User: The target is the homolog to TATA-binding transcription initiation factor from Halobacterium salinarum NRC-34001.

Target sequence: MEDPKDTITIENVVASTAIEQELDLSRVAMDLEGADYDPEQFPGLVYRLDEPSVVALLFGSGKLVITGGKHPVDAEHAVDTIDSRLEDLGLLDGYGDRAK

Starting antibody Fv, numbered sequentially along each chain: VH: QVQLVQSGAEVKKPGASVKVSCKASGYTFNNHGISWVRQAPGQGIEWMGWIIPPLDPTNYAQKVQGRVTMTTDRSTSTAYMDLRSLRSDDTAVYYCARNGGGGDDYDHDYFSMDVWGQGTTVTVSS VL: DVVMTQSPLSLPVTLGQPASISCRSSQSLVDSNGHTYLNWFQQRPGQSPRRLIYKLSNRDSGVPDRFSGSGSGTDFTLKISRVEAEDVGFYYCMQDKKLRLTFGGGTKVEIK

Structure prediction before any mutation:
Amino acid sequence: MEDPKDTITIENVVASTAIEQELDLSRVAMDLEGADYDPEQFPGLVYRLDEPSVVALLFGSGKLVITGGKHPVDAEHAVDTIDSRLEDLGLLDGYGDRAK
Amino acid sequence: QVQLVQSGAEVKKPGASVKVSCKASGYTFNNHGISWVRQAPGQGIEWMGWIIPPLDPTNYAQKVQGRVTMTTDRSTSTAYMDLRSLRSDDTAVYYCARNGGGGDDYDHDYFSMDVWGQGTTVTVSS
Amino acid sequence: DVVMTQSPLSLPVTLGQPASISCRSSQSLVDSNGHTYLNWFQQRPGQSPRRLIYKLSNRDSGVPDRFSGSGSGTDFTLKISRVEAEDVGFYYCMQDKKLRLTFGGGTKVEIK
């Protein structure tokens, strides 16, 4: 017996937002542990979090797509975590003009 | 050479479901998302959602949330849109469109729609 | 969701003359890096939509240079410098600033 092909919980919790600045995805991939970036296969960076268990897609535009969470708050927590980690690594202030 | 070919026209009764296919060729399927839009007779274009292979995250328009499921099949380079609980106001031409492909700043235009399918007419009538 | 409002709804034009179509968004489409997420599509009678312009002013490959896009953060214009018979059809603006994409209501271009 296989699990139902209904992955509603994983695929139905999609949060989308923007960090509102351009990002250097190659540099993000170098400094952010757990990030995968291969622009020949996907133009965005794939970042997998364990807590909450989600997958984040991050684009050079700063657009951010969160998928795989169990609850809406997982997406909000993931966004906060990603923003904090990028800020702590100096990745938010080192590229493009930020309007902040 | 990039081409999206959709399944043929469908006639359905209210309460039924329809599943439209969109077969992609001429590019690496996993490099682009697929948006679905529809156009009711004499009306404008309404975005329904997108899906990004191969992880298949989806984002649906609020109007169809709960009634639509978008999927992909990487082995056949095909995207699907399944719309359930059909009503007469779901009568429309349904299009798939490839996301992205604009220019030298591709990751900033990834969610635009550069290549479109030929359309699939779905008629919902009693 | 971002509301996109087009005007006019119908635009009768004379061949060889310029034409302009307006689009207004309910919020700014410009990000902090200066990219403007505004697209224009053309739909000729009986055909699928075709992208003309992406990121405000960039023409797609094969789009004639008589088409140009311009605008500010919330007010946008598609111009056709010299209307040709093949330009008859509907024109739609679309924003991809937000991940829920939204189209304008469309403008019908027809020959007088």

Every structure and outcome here is a prediction, and nothing rests on measured binding.

What happens with VH F111L + VL S32A?

Reply: This candidate ranks far worse than the start. VH Phe111 normally rests against target Phe59 and Lys63, while VL Ser32 hydrogen-bonds to the backbone of target Glu20. The swaps remove an aromatic ring and a hydroxyl, but no reliable pose emerges and their effects cannot be separated.

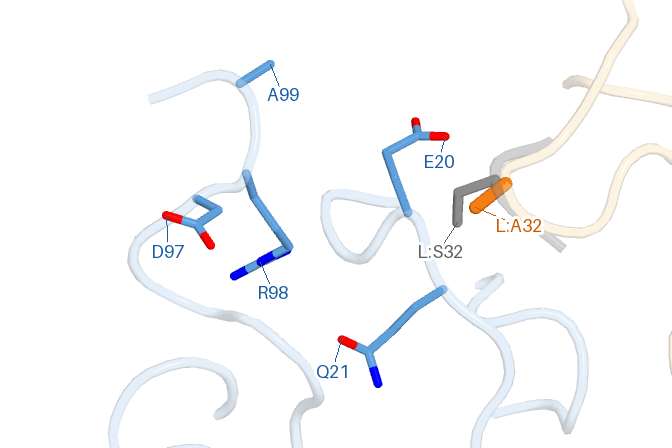
VL S32A is shown near target Glu20 and Gln21, with the old side chain gray, the new one orange and target residues blue. Here and below, any dashes link polar atoms that lie close in one sampled model; the text goes by what most predictions agree on, which may be fewer bonds.

User: What about VH T58I?

Reply: Predicted binding is weaker than for the start. VH Thr58, in CDR-H2, only grazes target Val14. The isoleucine version cannot be placed with confidence, so the contacts leave the loss unexplained.

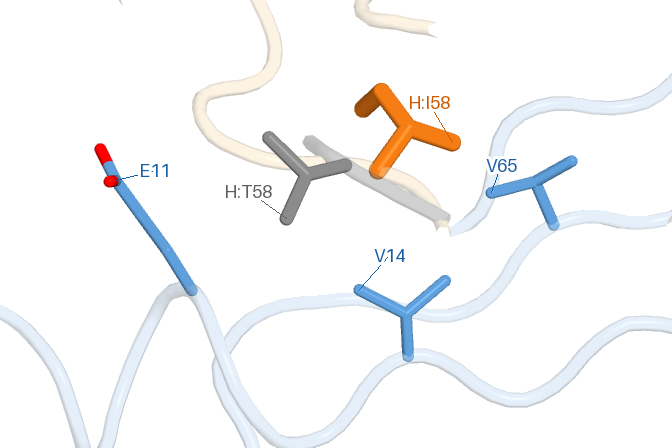
VH T58I is laid onto the earlier pose beside target Glu11, Val14 and Val65.

User: And VH N31Y + VH Y110F?

Reply: It is predicted to bind far better and becomes the current lead. VH Asn31 touches target Gln41 and hydrogen-bonds to the Glu40 backbone. Tyrosine instead bonds to the backbone of target Pro39 and lies along the loop from Glu40 to Pro43. VH Phe110 keeps the old contacts with target Phe42, Pro43 and Phe59, a nonpolar patch that may suit a ring without a hydroxyl. VH Pro54 also picks up target Phe42, and VH Pro57 picks up target Val65. Either swap or both could supply the gain.

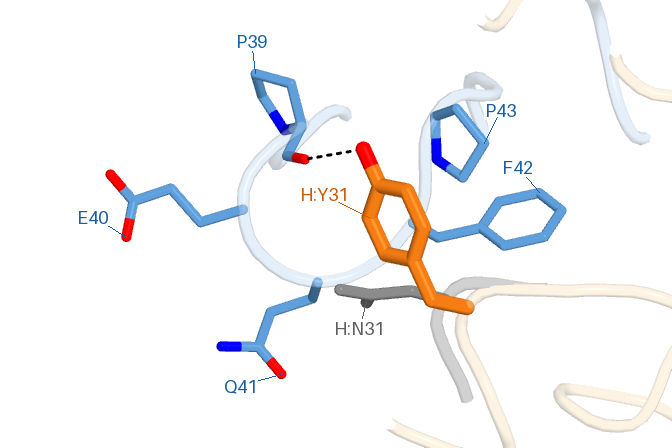
VH N31Y appears with target Pro39 through Pro43.

User: How does VH F111Y fare on that lead?

Reply: It is expected to be a much weaker binder. VH Phe111 sits against target Phe59 and Lys63, and tyrosine adds only a hydroxyl. That group may lack room or a hydrogen-bond partner, though there is no dependable pose to check.

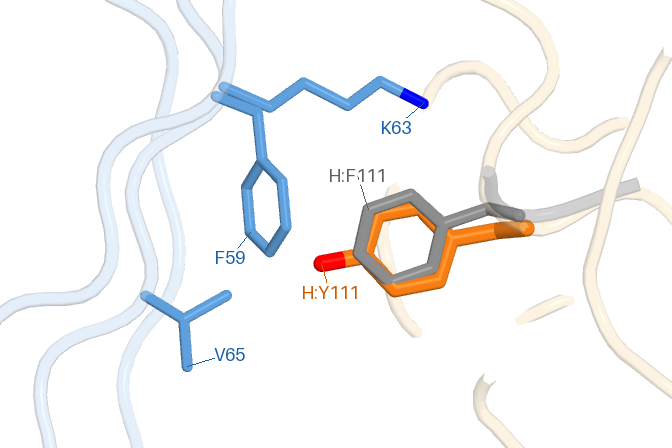
VH F111Y is drawn with target Phe59, Lys63 and Val65.

User: What does VH F110R do?

Reply: The swap is predicted to be very harmful. It replaces the ring lying on target Phe42, Pro43 and Phe59 with a flexible, charged side chain. The resulting pose is uncertain, but burying a charge on that patch would probably be costly.

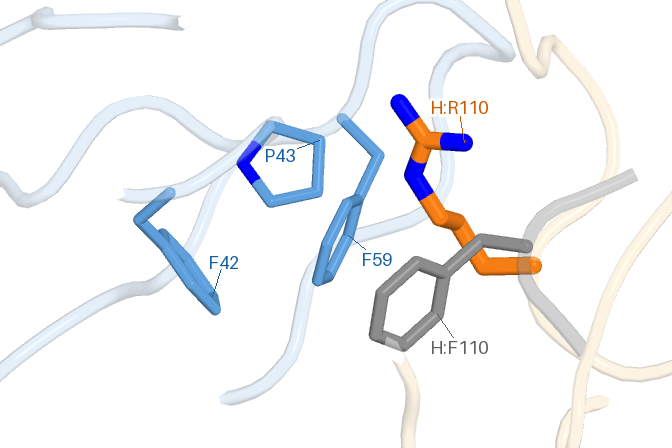
VH F110R is shown beside target Phe42, Pro43 and Phe59.

User: And VH P57L?

Reply: This ranks far worse than the current lead. VH Pro57 contacts Val65 and Thr67 on a target strand. Leucine is also nonpolar, so proline's compactness or its restraint of the backbone may be what matters. The new contacts cannot be modelled reliably.

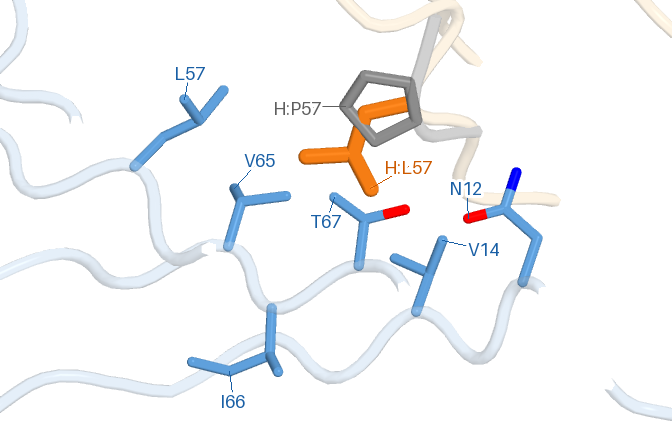
VH P57L is overlaid on the earlier pose, with target residues including Val65 and Thr67.

User: How about VH F111I?

Reply: Predicted binding is much weaker, and no convincing pose is found. A branched aliphatic side chain probably cannot reproduce the flat face that phenylalanine presents to target Phe59 and Lys63.

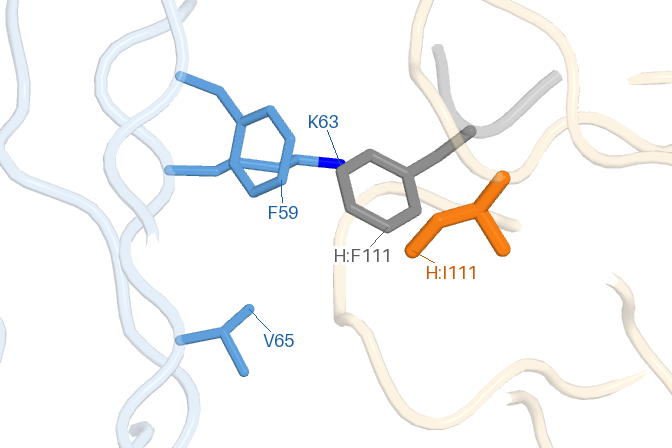
VH F111I appears beside target Phe59, Lys63 and Val65.

User: What comes of VH F111M + VL D31T?

Reply: The candidate is predicted to bind far worse. It gives up the ring against target Phe59 and Lys63, along with VL Asp31, which only brushes target Ser61. Its placement is unresolved. Losing the ring is a plausible cause, given the other VH Phe111 swaps, but the VL change may contribute.

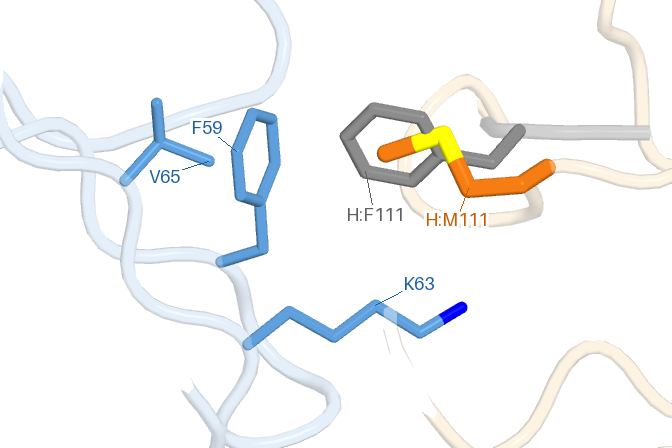
VH F111M is shown with target Phe59, Lys63 and Val65.

User: And VH Y31N + VH D107N?

Reply: The pair ranks far worse. Restoring VH Asn31 removes the tyrosine that spans target Pro39 to Pro43, while the other swap neutralizes VH Asp107, which touches target Gly60. With two changes and no trustworthy pose, neither can take the blame alone.

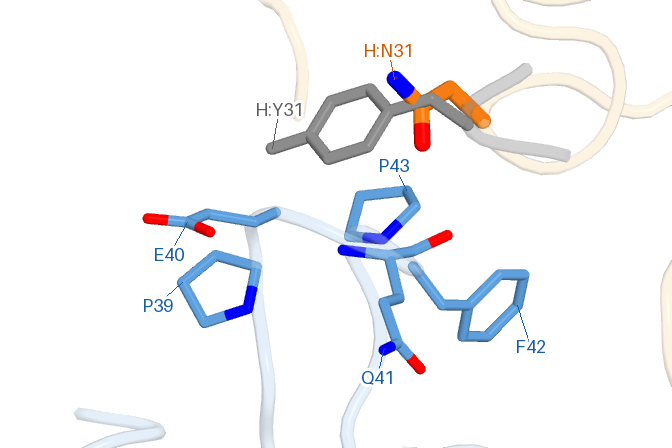
VH Y31N is drawn alongside target Pro39 through Pro43.

User: What is the effect of VL N33D?

Reply: A much weaker binder is expected. In the current lead, VL Asn33 lies against target Glu22 and Lys100, whereas aspartate keeps no consistent target contact. The two side chains are nearly the same size, which suggests repulsion between the new negative charge and target Glu22.

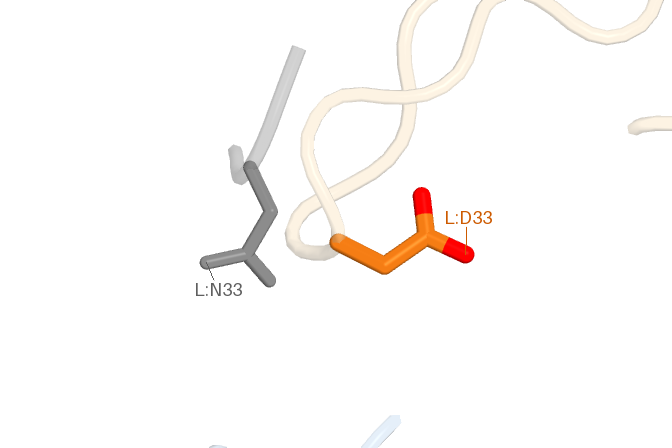
VL N33D is shown with the old binder laid onto the new pose and no target residue near enough to draw.

User: How does VH P54V do?

Reply: Predicted binding is stronger, and this candidate becomes the current lead. Proline and valine both contact target Phe42, so the contacts alone do not explain the gain. Valine may fit the ring more closely or let CDR-H2 relax.

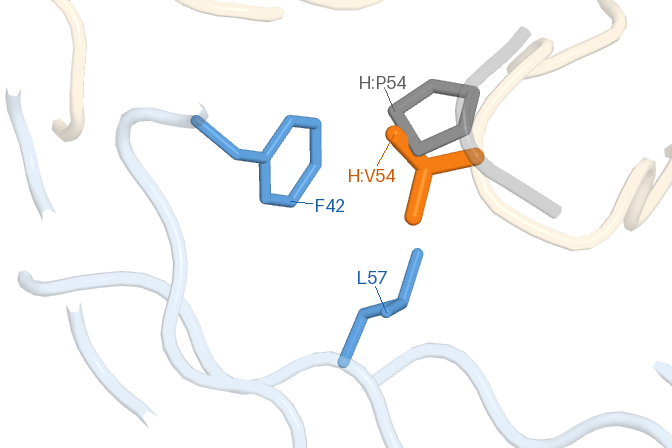
VH P54V appears with target Phe42 and Leu57.

User: What about VH W50I + VL Y37W?

Reply: Together they are predicted to be very harmful. VH Trp50 rests on target Val65, but the smaller isoleucine makes no lasting contact. VL Trp37 presses on target Ser61 and Lys63, which tyrosine only skims, and the pose shifts. VH Asn59 moves from target Val14 to Val13, VH Asp107 loses target Gly60, and VL Leu99 loses target Ser16. New contacts, from VH Phe111 to target Val65 and from VL Asn33 to target Gln21, apparently do not compensate.

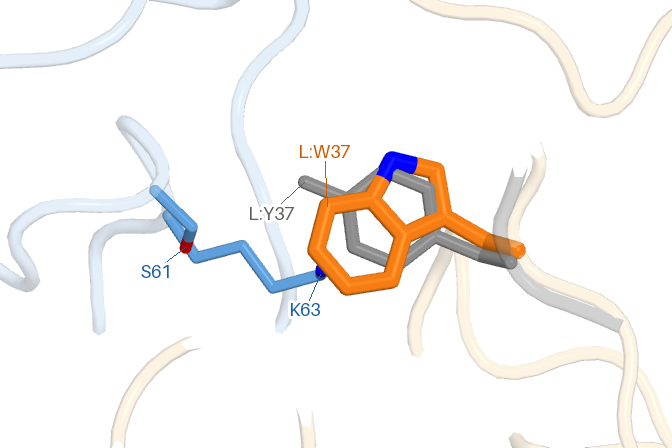
VL Y37W is shown near target Ser61 and Lys63, with the old binder laid onto the new pose.

User: And VH D105Y + VL H35N?

Reply: This candidate ranks better and takes over as the current lead. VL His35 hardly reaches target Glu22, whereas asparagine hydrogen-bonds to it. VH Asp105 has no stable contact, and tyrosine only grazes target Asp24, though removing a negative charge near this acidic loop may help. Next door, VH Tyr106 leaves target Pro43 for Glu22, Leu23 and Gly60, while VH Asp107 lets go of target Gly60. The gain cannot be assigned to either swap alone.

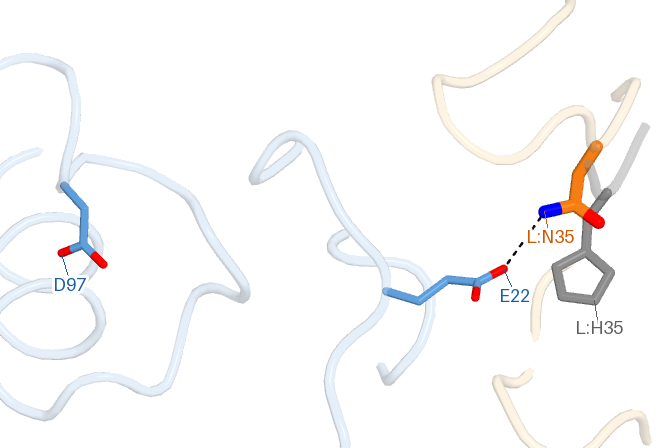
VL H35N is drawn with target Glu22 and Asp97.

User: What happens with VH Y106R?

Reply: It is predicted to bind worse. Arginine still touches target Glu22 and Gly60, and adds a salt bridge to Glu22 and a hydrogen bond to the Leu23 backbone. However, the packing against target Leu23 and the backbone-to-backbone hydrogen bond with target Ser61 are gone. The new polar contacts may not repay those losses and the cost of stripping water from the charges.

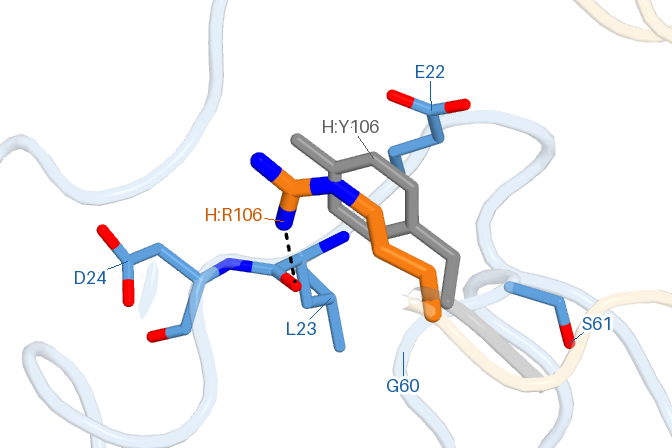
VH Y106R appears among target Glu22, Leu23, Asp24, Gly60 and Ser61.

User: How about VH Y31F + VH Y106T?

Reply: Predicted binding is far weaker. VH Phe31 still covers target Glu40 to Pro43 but lacks the hydroxyl to bond with the Pro39 backbone. The short VH Thr106 loses tyrosine's hold on target Glu22, Leu23, Gly60 and Ser61, although VH His108 gains contact with Gly60. Both losses could matter.

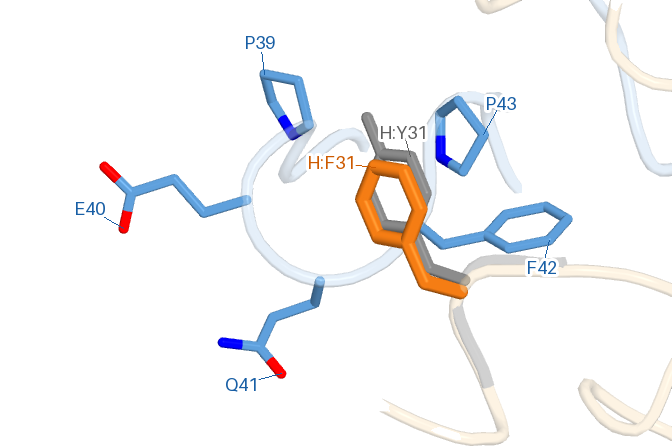
VH Y31F is shown along target Pro39 through Pro43.

User: And VL Y37S?

Reply: The swap is predicted to be harmless, ranking about the same, so the current lead stays. VL Tyr37 lightly touches target Ser61 and Lys63, and serine keeps only a faint contact with Lys63. The VH His108 backbone gains a hydrogen bond to target Lys63, while VH Tyr106 loses target Leu23 and VL Asn35 loses its bond to target Glu22. These changes may roughly cancel.

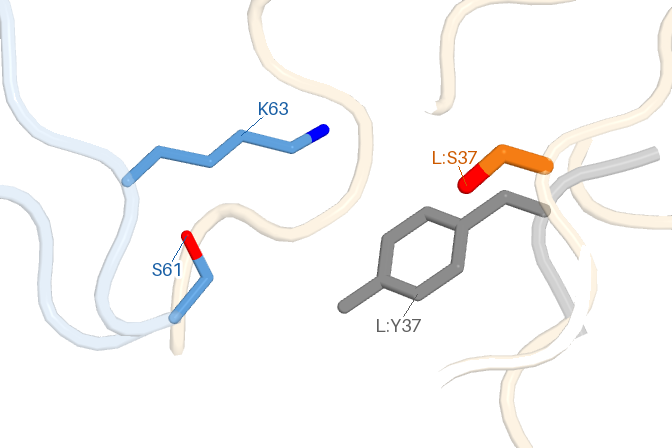
VL Y37S is drawn beside target Ser61 and Lys63.

User: Which design is best overall?

Reply: It is the one carrying VH N31Y + VH P54V + VH D105Y + VH Y110F + VL H35N. It ranks far better than the start, and its interface is predicted with confidence.

Final design: VH: QVQLVQSGAEVKKPGASVKVSCKASGYTFNYHGISWVRQAPGQGIEWMGWIIPVLDPTNYAQKVQGRVTMTTDRSTSTAYMDLRSLRSDDTAVYYCARNGGGGDYYDHDFFSMDVWGQGTTVTVSS VL: DVVMTQSPLSLPVTLGQPASISCRSSQSLVDSNGNTYLNWFQQRPGQSPRRLIYKLSNRDSGVPDRFSGSGSGTDFTLKISRVEAEDVGFYYCMQDKKLRLTFGGGTKVEIK

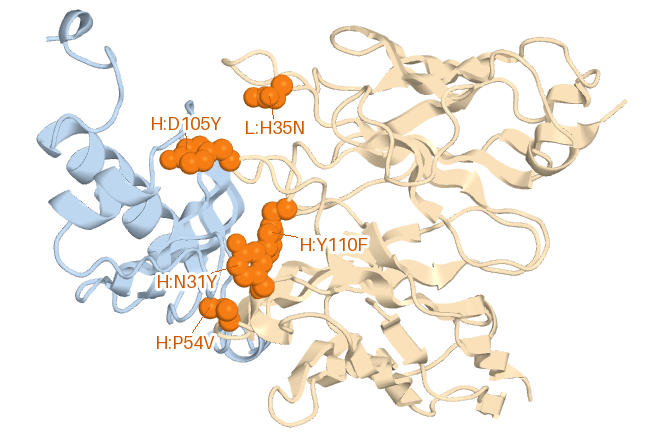
The whole final complex shows the target in pale blue and the binder in pale orange, with side chains that differ from the start as orange spheres.

User: What does this target want from a binder?

Reply: The predictions favor an aromatic core, with VH Phe110 on target Phe42, Pro43 and Phe59, and VH Phe111 on target Phe59 and Lys63. Nonpolar CDR-H2 residues extend it: VH Trp50 and Pro57 meet target Val65, and VH Ile52 and Val54 meet target Phe42.

On the target's loops, they favor side chains that can both pack and hydrogen-bond. VH Tyr31 covers target Pro39 to Pro43, and VH Tyr106 lies on target Glu22, Leu23 and Gly60. The neutral amides of VL Asn33 and Asn35 suit target Glu22, while VL position 37 tolerates a small side chain.

The predictions argue against replacing VH Phe111, even with tyrosine, and against arginine at VH 106 or 110, leucine at VH 57, isoleucine at VH 58 and aspartate at VL 33. They also disfavor shrinking VH Trp50 while enlarging VL Tyr37.